Nanobody variants against a RelE/ParE family toxin

The binder covers a largely hydrophobic helical face of the target, together with the edge of a neighbouring strand and parts of the flanking loops. The target is a RelE/ParE family toxin from a type II toxin-antitoxin system of Actinomycetota, and the binder is a nanobody (VHH).

Target sequence: MTERRDVRVSAQFFEDLDRQLDTERGHNGEPSAIDFQSIELIEIVEWFATDFDSLPPVFDGRSDYRVLIKNGILVRAMRVVGVLASDGAIELVGLDLDLRMGWD

Starting binder sequence: EVQLVESGGGLVQAGGSLRLFCAASGFTLSSYNVAWLRQAPGKRREWVAMINTDGDTKYADSVKDRFTISRDNAKNTVSLQMNSLKPEDTAIYFCAANVIDRSGFTDKDLHWGQGTQVTVSS

In silico complex, binder last:
């Protein structure tokens, strides 16, 4: 049984986000990076805080890096990597987005 | 002490209306993006509506044209006006406040309330 863990969001996560979404909403209604942060990040954090141990491992033979793959609200899909730190918190360290049309 | 508290939930007939409130104490909501989320029995929590610090709004497709989010900075509240309610809208409704600043960002920069129950009967 897993209790809730603290979650930290790394600078690398935000760099990944900014590389994939613009600071302004797009011409066709594409989300901004701030839209993602405001809407999507809540659910991401909840998954890692409560369900980390049920997420698949990234690497064979180690369980400290795990990945969430889910459909998004604003984006078609996302892949988020979190790592269990020595203090017991989860650090979100990677983000890959699928931004295909139809998010409206 | 930082608190975010939802109110205004209840039992309402299909086609009816409710207005939910999200009130902050110990911090200023005007500096935060605010979202409403909901969780129906047996389902994951889903996003409903959002209002940015500059007043821009966004709605989930399932509630567009029925729900309206608004901000009252003088009262340090955000509200969700819910019209034309359907049984599918039955859920616990949560408000969440998300800080814009990314420095040292943790789950503690996301403030959540305890939720308010909305039940829509036919």
């Amino acid at each position: 049984m897993t209790e809730r863990r603290d979650v930290r969001v790394s600078a690398q996560f935000f760099e990944d986000l900014d590389r994939q979404l613009d600071t302004e909403r797009g011409h066709n209604g594409e989300p901004s990076a701030i839209d993602f942060q405001s809407i999507e990040l809540i659910e991401i954090v909840e998954w890692f805080a409560t369900d980390f141990d049920s997420l698949p491992p990234v690497f064979d033979g180690r369980s400290d890096y795990r990945v969430l793959i889910k459909n998004g609200i604003l984006v078609r899909a996302m892949r988020v990597v979190g790592v269990l730190a020595s203090d017991g918190a989860i650090e979100l360290v990677g983000l890959d987005l699928d931004l295909r049309m139809g998010w409206d | 002490e930082v608190q975010l508290v939802e109110s205004g939930g209840g039992l309402v007939q299909a086609g009816g209306s409710l207005r939910l409130f999200c009130a902050a104490s110990g911090f200023t909501l005007s500096s935060y993006n605010v979202a409403w989320l909901r969780q129906a029995p047996g389902k994951r929590r889903e996003w409903v509506a959002m209002i940015n610090t500059d007043g821009d709004t966004k709605y989930a497709d399932s509630v567009k044209d029925r729900f309206t989010i608004s901000r009252d900075n003088a009262k340090n509240t955000v509200s969700l006006q819910m019209n034309s309610l359907k049984p599918e809208d039955t859920a616990i409704y949560f408000c969440a406040a998300n800080v814009i600043d990314r420095s040292g960002f943790t789950d503690k920069d996301l403030h959540w309330g305890q939720g308010t129950q909305v039940t829509v009967s036919s």

Numbering is sequential along each chain and follows no antibody scheme. In the starting design, the binder's CDR3 loop runs beside target V7 to V9 and reaches F14, D18 and the helix from Q37 to V45. CDR1, CDR2 and the framework add contacts with that helix and with target I73 and L74.

All structures and changes in binding are computed, not measured. Each trial edits the best binder so far, called the current lead, and is compared with it. Edits are carried forward only where stated.

Trial 1. The N98F/L110D variant should bind the target far less tightly than the starting design. In CDR3, N98 hydrogen-bonds to the backbone of target S38, and L110 rests against target I42 and V45. The variant cannot be placed reliably, so its contacts are unknown. A ring may crowd the helix, and a carboxylate is a poor match for two aliphatic side chains.

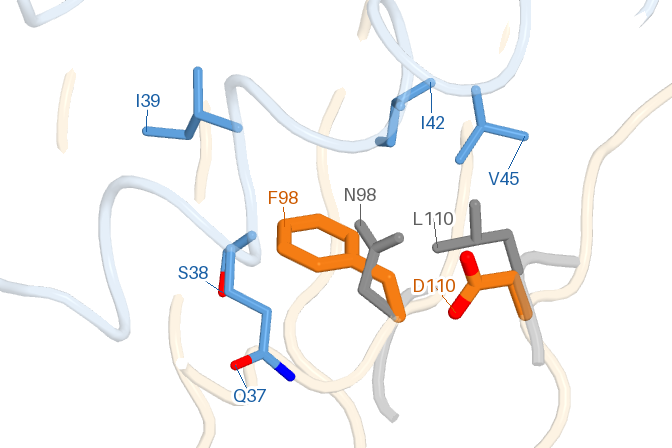
N98F and L110D laid onto the earlier design's pose near target S38, I42 and V45, with old side chains gray, new ones orange and target residues blue. Throughout, dashed lines are the polar contacts of just the one model drawn; the text counts only contacts that most of the models share.

Trial 2. Under R102K, D107K and L110F, predicted binding is far worse. In CDR3, R102 forms a salt bridge with target D18, hydrogen-bonds to Q37 and touches F14. Binder D107 pairs with the backbone of target V7, while L110 covers the helix. No dependable pose emerges, and the loss cannot be assigned to one edit.

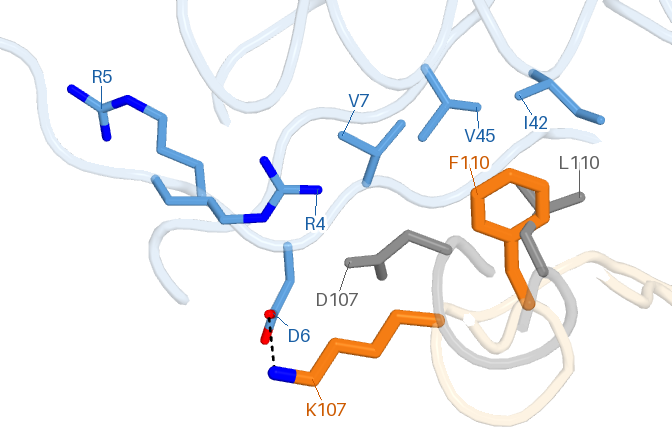
D107K and L110F beside target R4 to V7, I42 and V45.

Trial 3. N33Q, M50L and N52K are predicted to render the binder less potent at binding the target. N33 in CDR1 hydrogen-bonds to target S38. In CDR2, M50 lies against target S38 and I39, and N52 only grazes the surface. The new contacts are uncertain, but reshaping these neighbours together may spoil the fit around target S38.

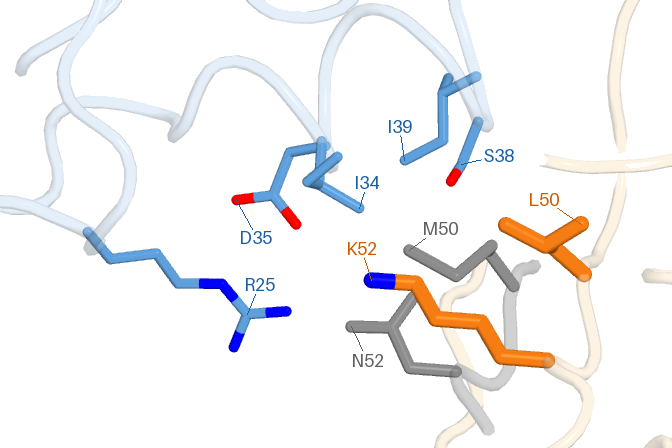
M50L and N52K near target R25, D35, S38 and I39.

Trial 4. The R102M/F105W variant should bind less tightly than the current lead. Binder F105, in CDR3, sits among target V9, F14 and L41, next to the salt bridge from R102 to target D18. The variant's placement is unresolved. Methionine cannot supply the bridge's positive charge, and tryptophan may be too large for the hydrophobic patch; either could contribute.

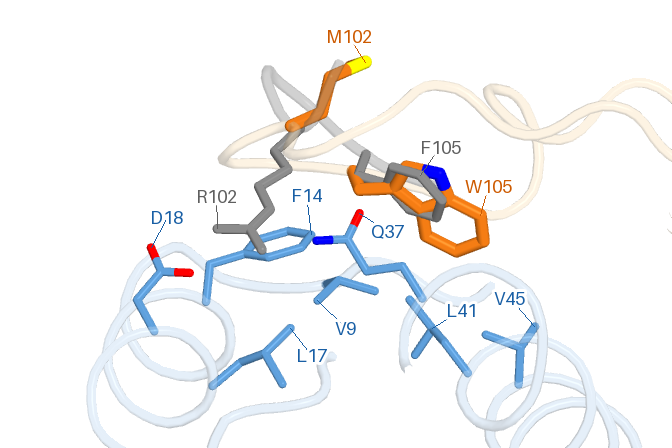
F105W and R102M with target V9, F14, D18, Q37 and L41.

Trial 5. Under F105Y and D107S, modelled binding is better. Y105 keeps the ring contacts with target V9, F14 and L41 and the backbone hydrogen bond to V9. S107 retains the hydrogen bonds to target V7 while removing a negative charge from beside target D6. Relief of that repulsion is a plausible cause, although the edits are not separated. Both are carried forward.

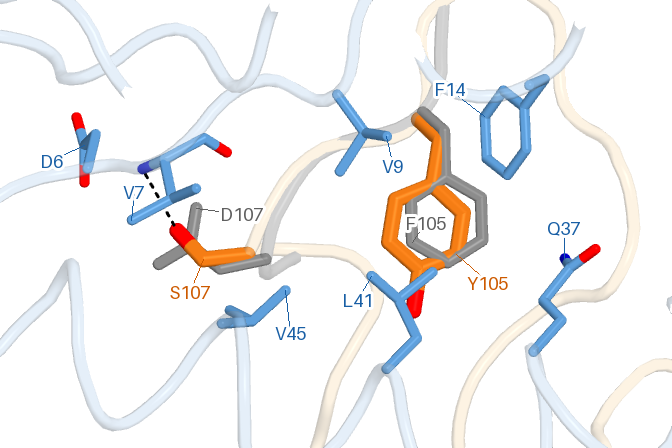
F105Y and D107S with target D6, V7, V9, F14 and L41.

Trial 6. V99K is expected to render the binder more potent at binding the target. This CDR3 residue hydrogen-bonds to target Q37 through its backbone both before and after, so its own contacts do not explain the gain. A salt bridge appears between framework R45 and target E43, possibly as an indirect effect. K99 joins the current lead.

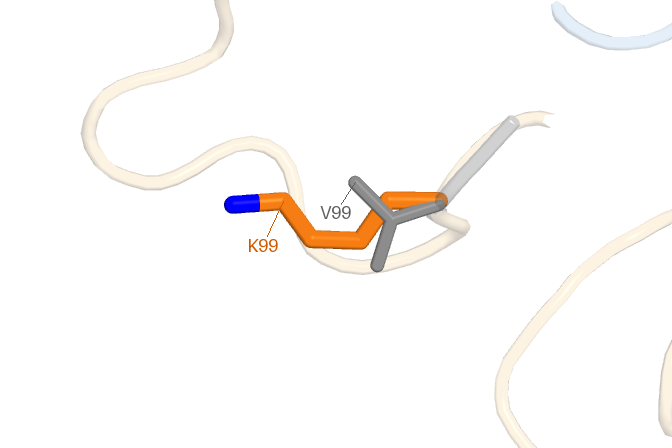
V99K, with no target residue close enough to be drawn.

Trial 7. The T57V/N98G/L110I variant should bind far more tightly than the current lead. V57 in CDR2 keeps a backbone hydrogen bond to target R25, and I110 still covers target I42 and V45. G98 gives up the asparagine's hydrogen bond, which in the current lead goes to the backbone of target Q37. Framework L37 and W112 both gain contact with target E43, suggesting that a slimmer, reshaped CDR3 base lets the helix settle closer. The edits share the credit and are all kept.

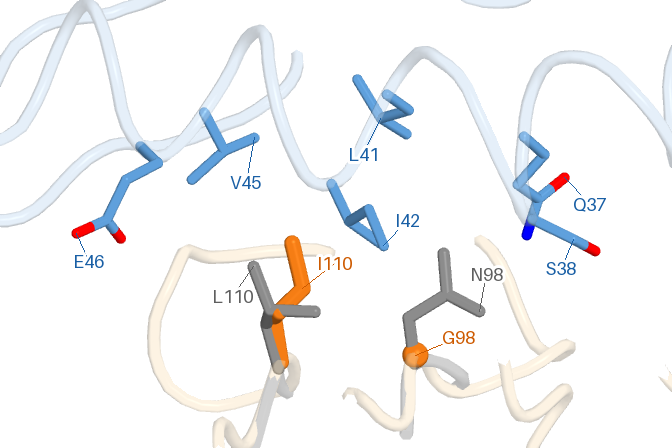
L110I and N98G against target Q37, S38, I42 and V45.

Trial 8. Under S107R, computed binding is worse. Arginine preserves the backbone pairing with target V7 but loses serine's other contacts with that residue. It reaches target V45 and the backbone of R5, and lies against target R4. The like charge of R4 and the looser hold on V7 probably outweigh the added contacts.

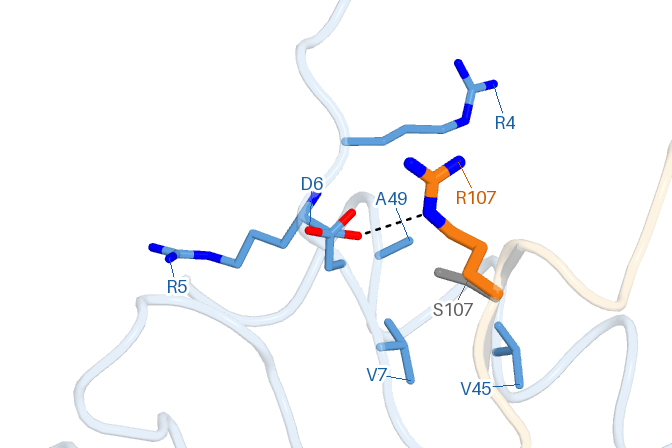
S107R among target R4, R5, D6, V7 and V45.

Trial 9. V57I and S107I are predicted to leave the binder far less potent at binding the target. In the current lead, the V57 backbone bonds to target R25, and S107 fastens CDR3 to target V7. No trustworthy pose is available for the variant. A bulky, branched residue at 107 may disturb the strand pairing, but V57I could also contribute.

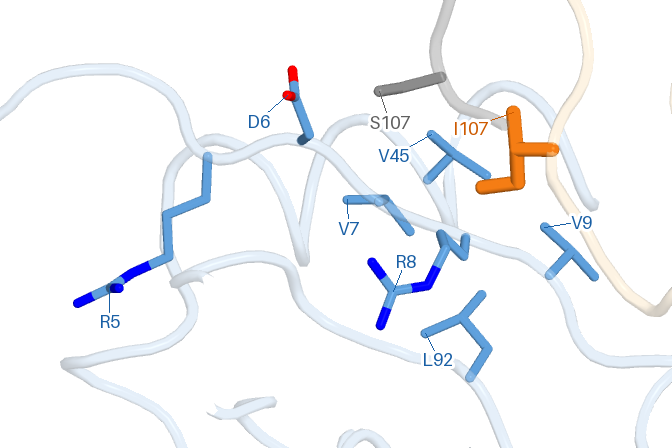
S107I laid onto the earlier design's pose, near target R5 to V9 and V45.

Trial 10. The Y105F/S107P/I110S variant should bind far less tightly than the current lead. Its contacts cannot be established, so any explanation rests on chemistry. Proline lacks the amide hydrogen available to S107 for pairing with target V7, and serine offers target I42 and V45 little of isoleucine's nonpolar surface. Y105F restores a ring that the target accommodates in the starting model.

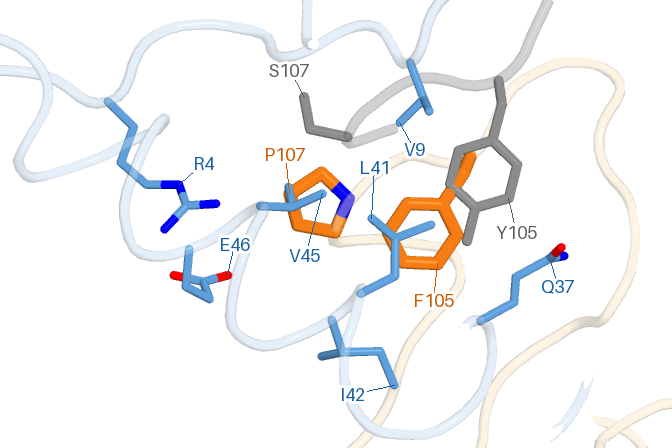
Y105F and S107P with target R4, V9, L41 and V45.

Trial 11. Under R102K and S107T, binding is expected to be far worse. K102 keeps the salt bridge to target D18 but loses F14 and Q37. T107 touches target V7 and V45 without serine's hydrogen bonds to V7. The whole binder shifts, and framework R45 parts from target E43. Loss of the strand pairing may drive the shift, though this trial cannot separate the edits.

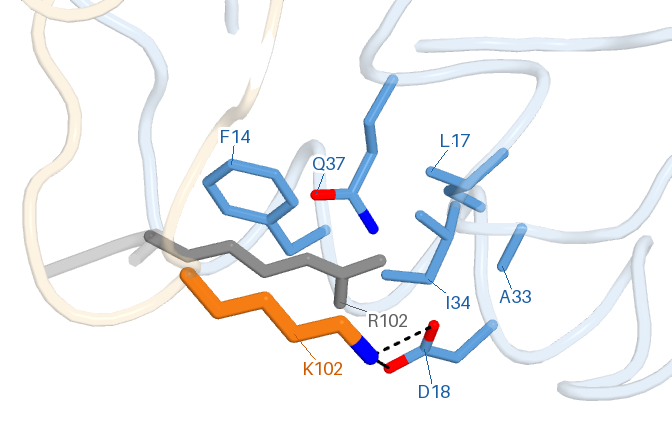
R102K near target F14, D18 and Q37.

Trial 12. I100F, Y105W and K108S make the binder far less potent in modelled binding. In CDR3, I100 touches target I34, whereas F100 lies across target Q37, S38, L41 and I42. W105 reaches target V45 but loses F14, L41 and the backbone bond to V9. K108 only brushes target D6, and S108 makes no stable contact. The pose moves, suggesting that the larger rings displace the loop.

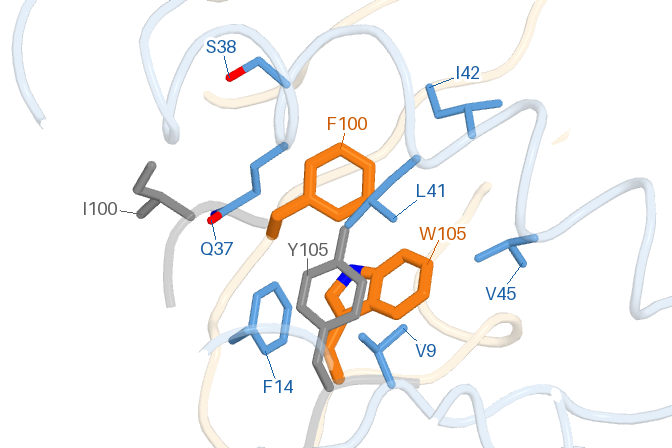
Y105W and I100F with target V9, F14, Q37, L41 and V45.

Trial 13. The M50W variant should bind less tightly than the current lead. Methionine spans target D35, S38 and I39, while tryptophan touches only I39. Binder V57 loses its bond to target R25, and the framework trades its salt bridge with target E43 for others with E46 and D51. A flexible chain appears to follow this part of the helix better than a rigid ring.

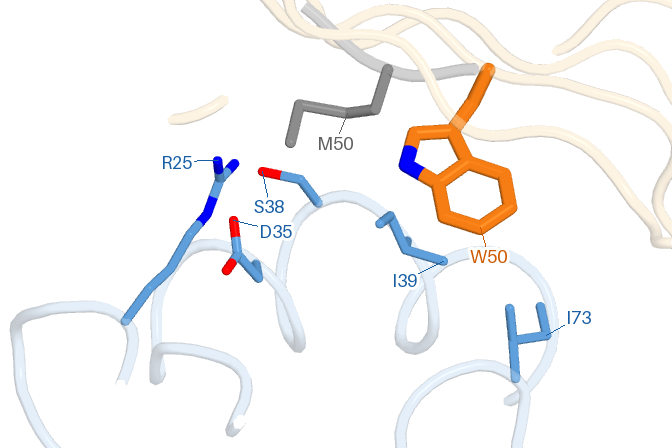
M50W beside target R25, D35, S38 and I39.

Trial 14. Under K58D, predicted binding is far worse. K58 in CDR2 lies against target R25 and L74, despite sharing the arginine's charge. Aspartate loses both contacts and meets a like charge of its own in target D35; the bond from binder V57 to target R25 also goes. The reversal seems to exchange one repulsion for another while sacrificing lysine's reach.

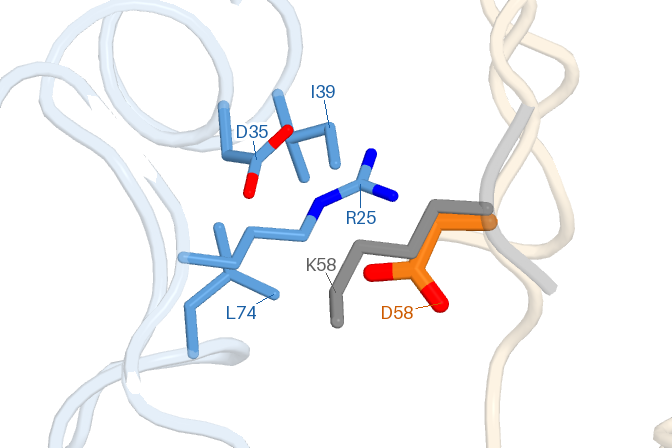
K58D with target R25, D35, I39 and L74.

Trial 15. K58Q, Y105F and S107P are expected to render the binder far less potent at binding the target. Q58 stays against target R25 but loses L74. F105 keeps its hydrophobic partners without the backbone bond to target V9, and P107 leaves target V7 for V45. CDR3 thus loses its strand pairing, plausibly because of the proline, although no edit is tested alone.

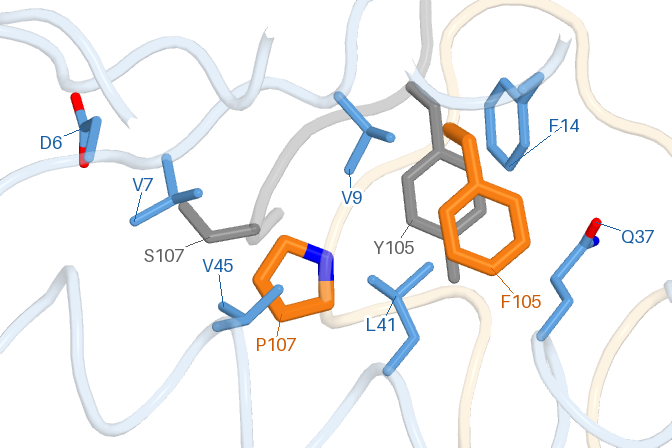
Y105F and S107P beside target V7, V9, F14, L41 and V45.

Trial 16. The I100W/Y105W variant should bind far less tightly than the current lead. W100 touches target Q37 but loses the backbone hydrogen bond to it and the contact with I34. W105 keeps tyrosine's contacts and adds target V45. Further away, binder L37 and R45 release target E43, and V57 releases target R25. Extra bulk in CDR3 may alter how the rest of the binder sits.

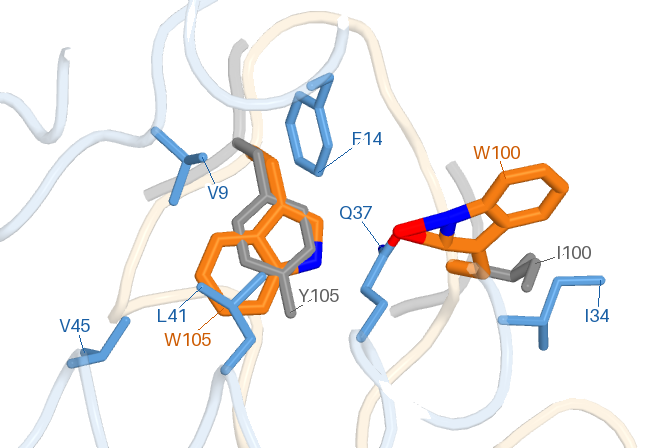
Y105W and I100W with target V9, F14, I34, Q37 and L41.

Trial 17. Under Y105R, T106K and S107T, computed binding is far worse. The original residues line the target strand, with binder T106 against target R8. The variant has no reliable modelled position. Arginine would bring charge to a hydrophobic patch, lysine would face target R8, and threonine might disturb the pairing with target V7, so each edit is a possible cause.

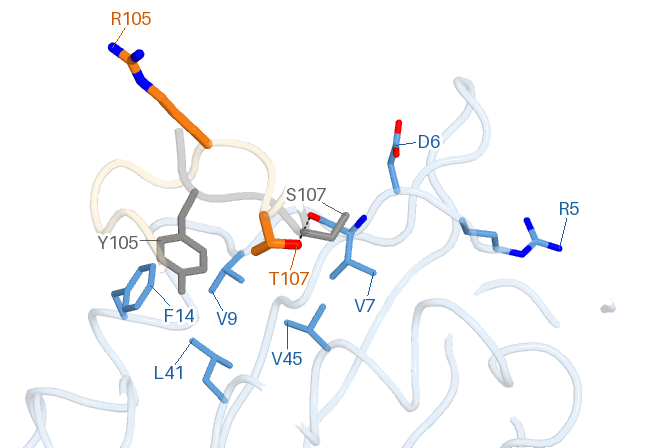
S107T and Y105R near target D6, V7, V9, F14 and L41.

Trial 18. I100N and R102K are predicted to leave the binder about as potent at binding the target as before. N100 loses target I34 but keeps the backbone bond to Q37. K102 retains target F14 and the D18 salt bridge, touching Q37 without hydrogen-bonding to it. Lysine therefore seems tolerable here, which points toward S107T as the likelier problem in trial 11. The current lead is unchanged.

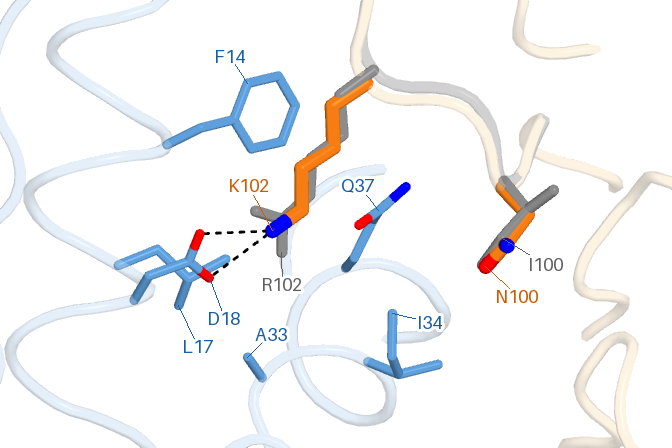
R102K and I100N with target F14, D18, I34 and Q37.

The best design in the series is that of trial 7, which carries T57V, N98G, V99K, F105Y, D107S and L110I. It has a confidently modelled interface and is predicted to bind far better than the starting design.

Final binder sequence: EVQLVESGGGLVQAGGSLRLFCAASGFTLSSYNVAWLRQAPGKRREWVAMINTDGDVKYADSVKDRFTISRDNAKNTVSLQMNSLKPEDTAIYFCAAGKIDRSGYTSKDIHWGQGTQVTVSS

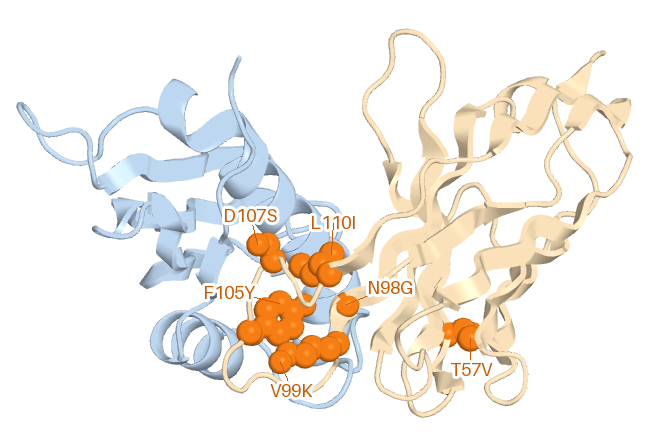
The final complex, with the target pale blue, the binder pale orange and side chains that differ from the start as orange spheres.

The predictions favor a binder whose CDR3 pairs with the target strand at V7 and V9 while covering the adjacent hydrophobic face. Binder position 107 does best with a small, neutral serine, between the target's charged R4 and D6 and its strand backbone. Position 105 suits a single aromatic ring against target V9, F14 and L41. Position 102 favors a long cation directed at target D18, and 110 an aliphatic side chain over target I42 and V45. Binder 99 and 100 hold target Q37 through their backbones, with lysine preferred to valine at 99 and a modest side chain sufficient at 100. Glycine at 98 is supported only in combination with V57 and I110.

Outside CDR3, the models favor flexible M50 on the target helix and long K58 against target R25 and L74, with framework L37, R45 and W112 gathered around target E43. They disfavor tryptophan at binder 50, aspartate at 58 and arginine at 107, each tested alone. On the less direct evidence of combined edits, they also argue against proline or β-branched residues at 107, tryptophan or arginine at 105, aromatic rings at 98 or 100, and polar residues at 110.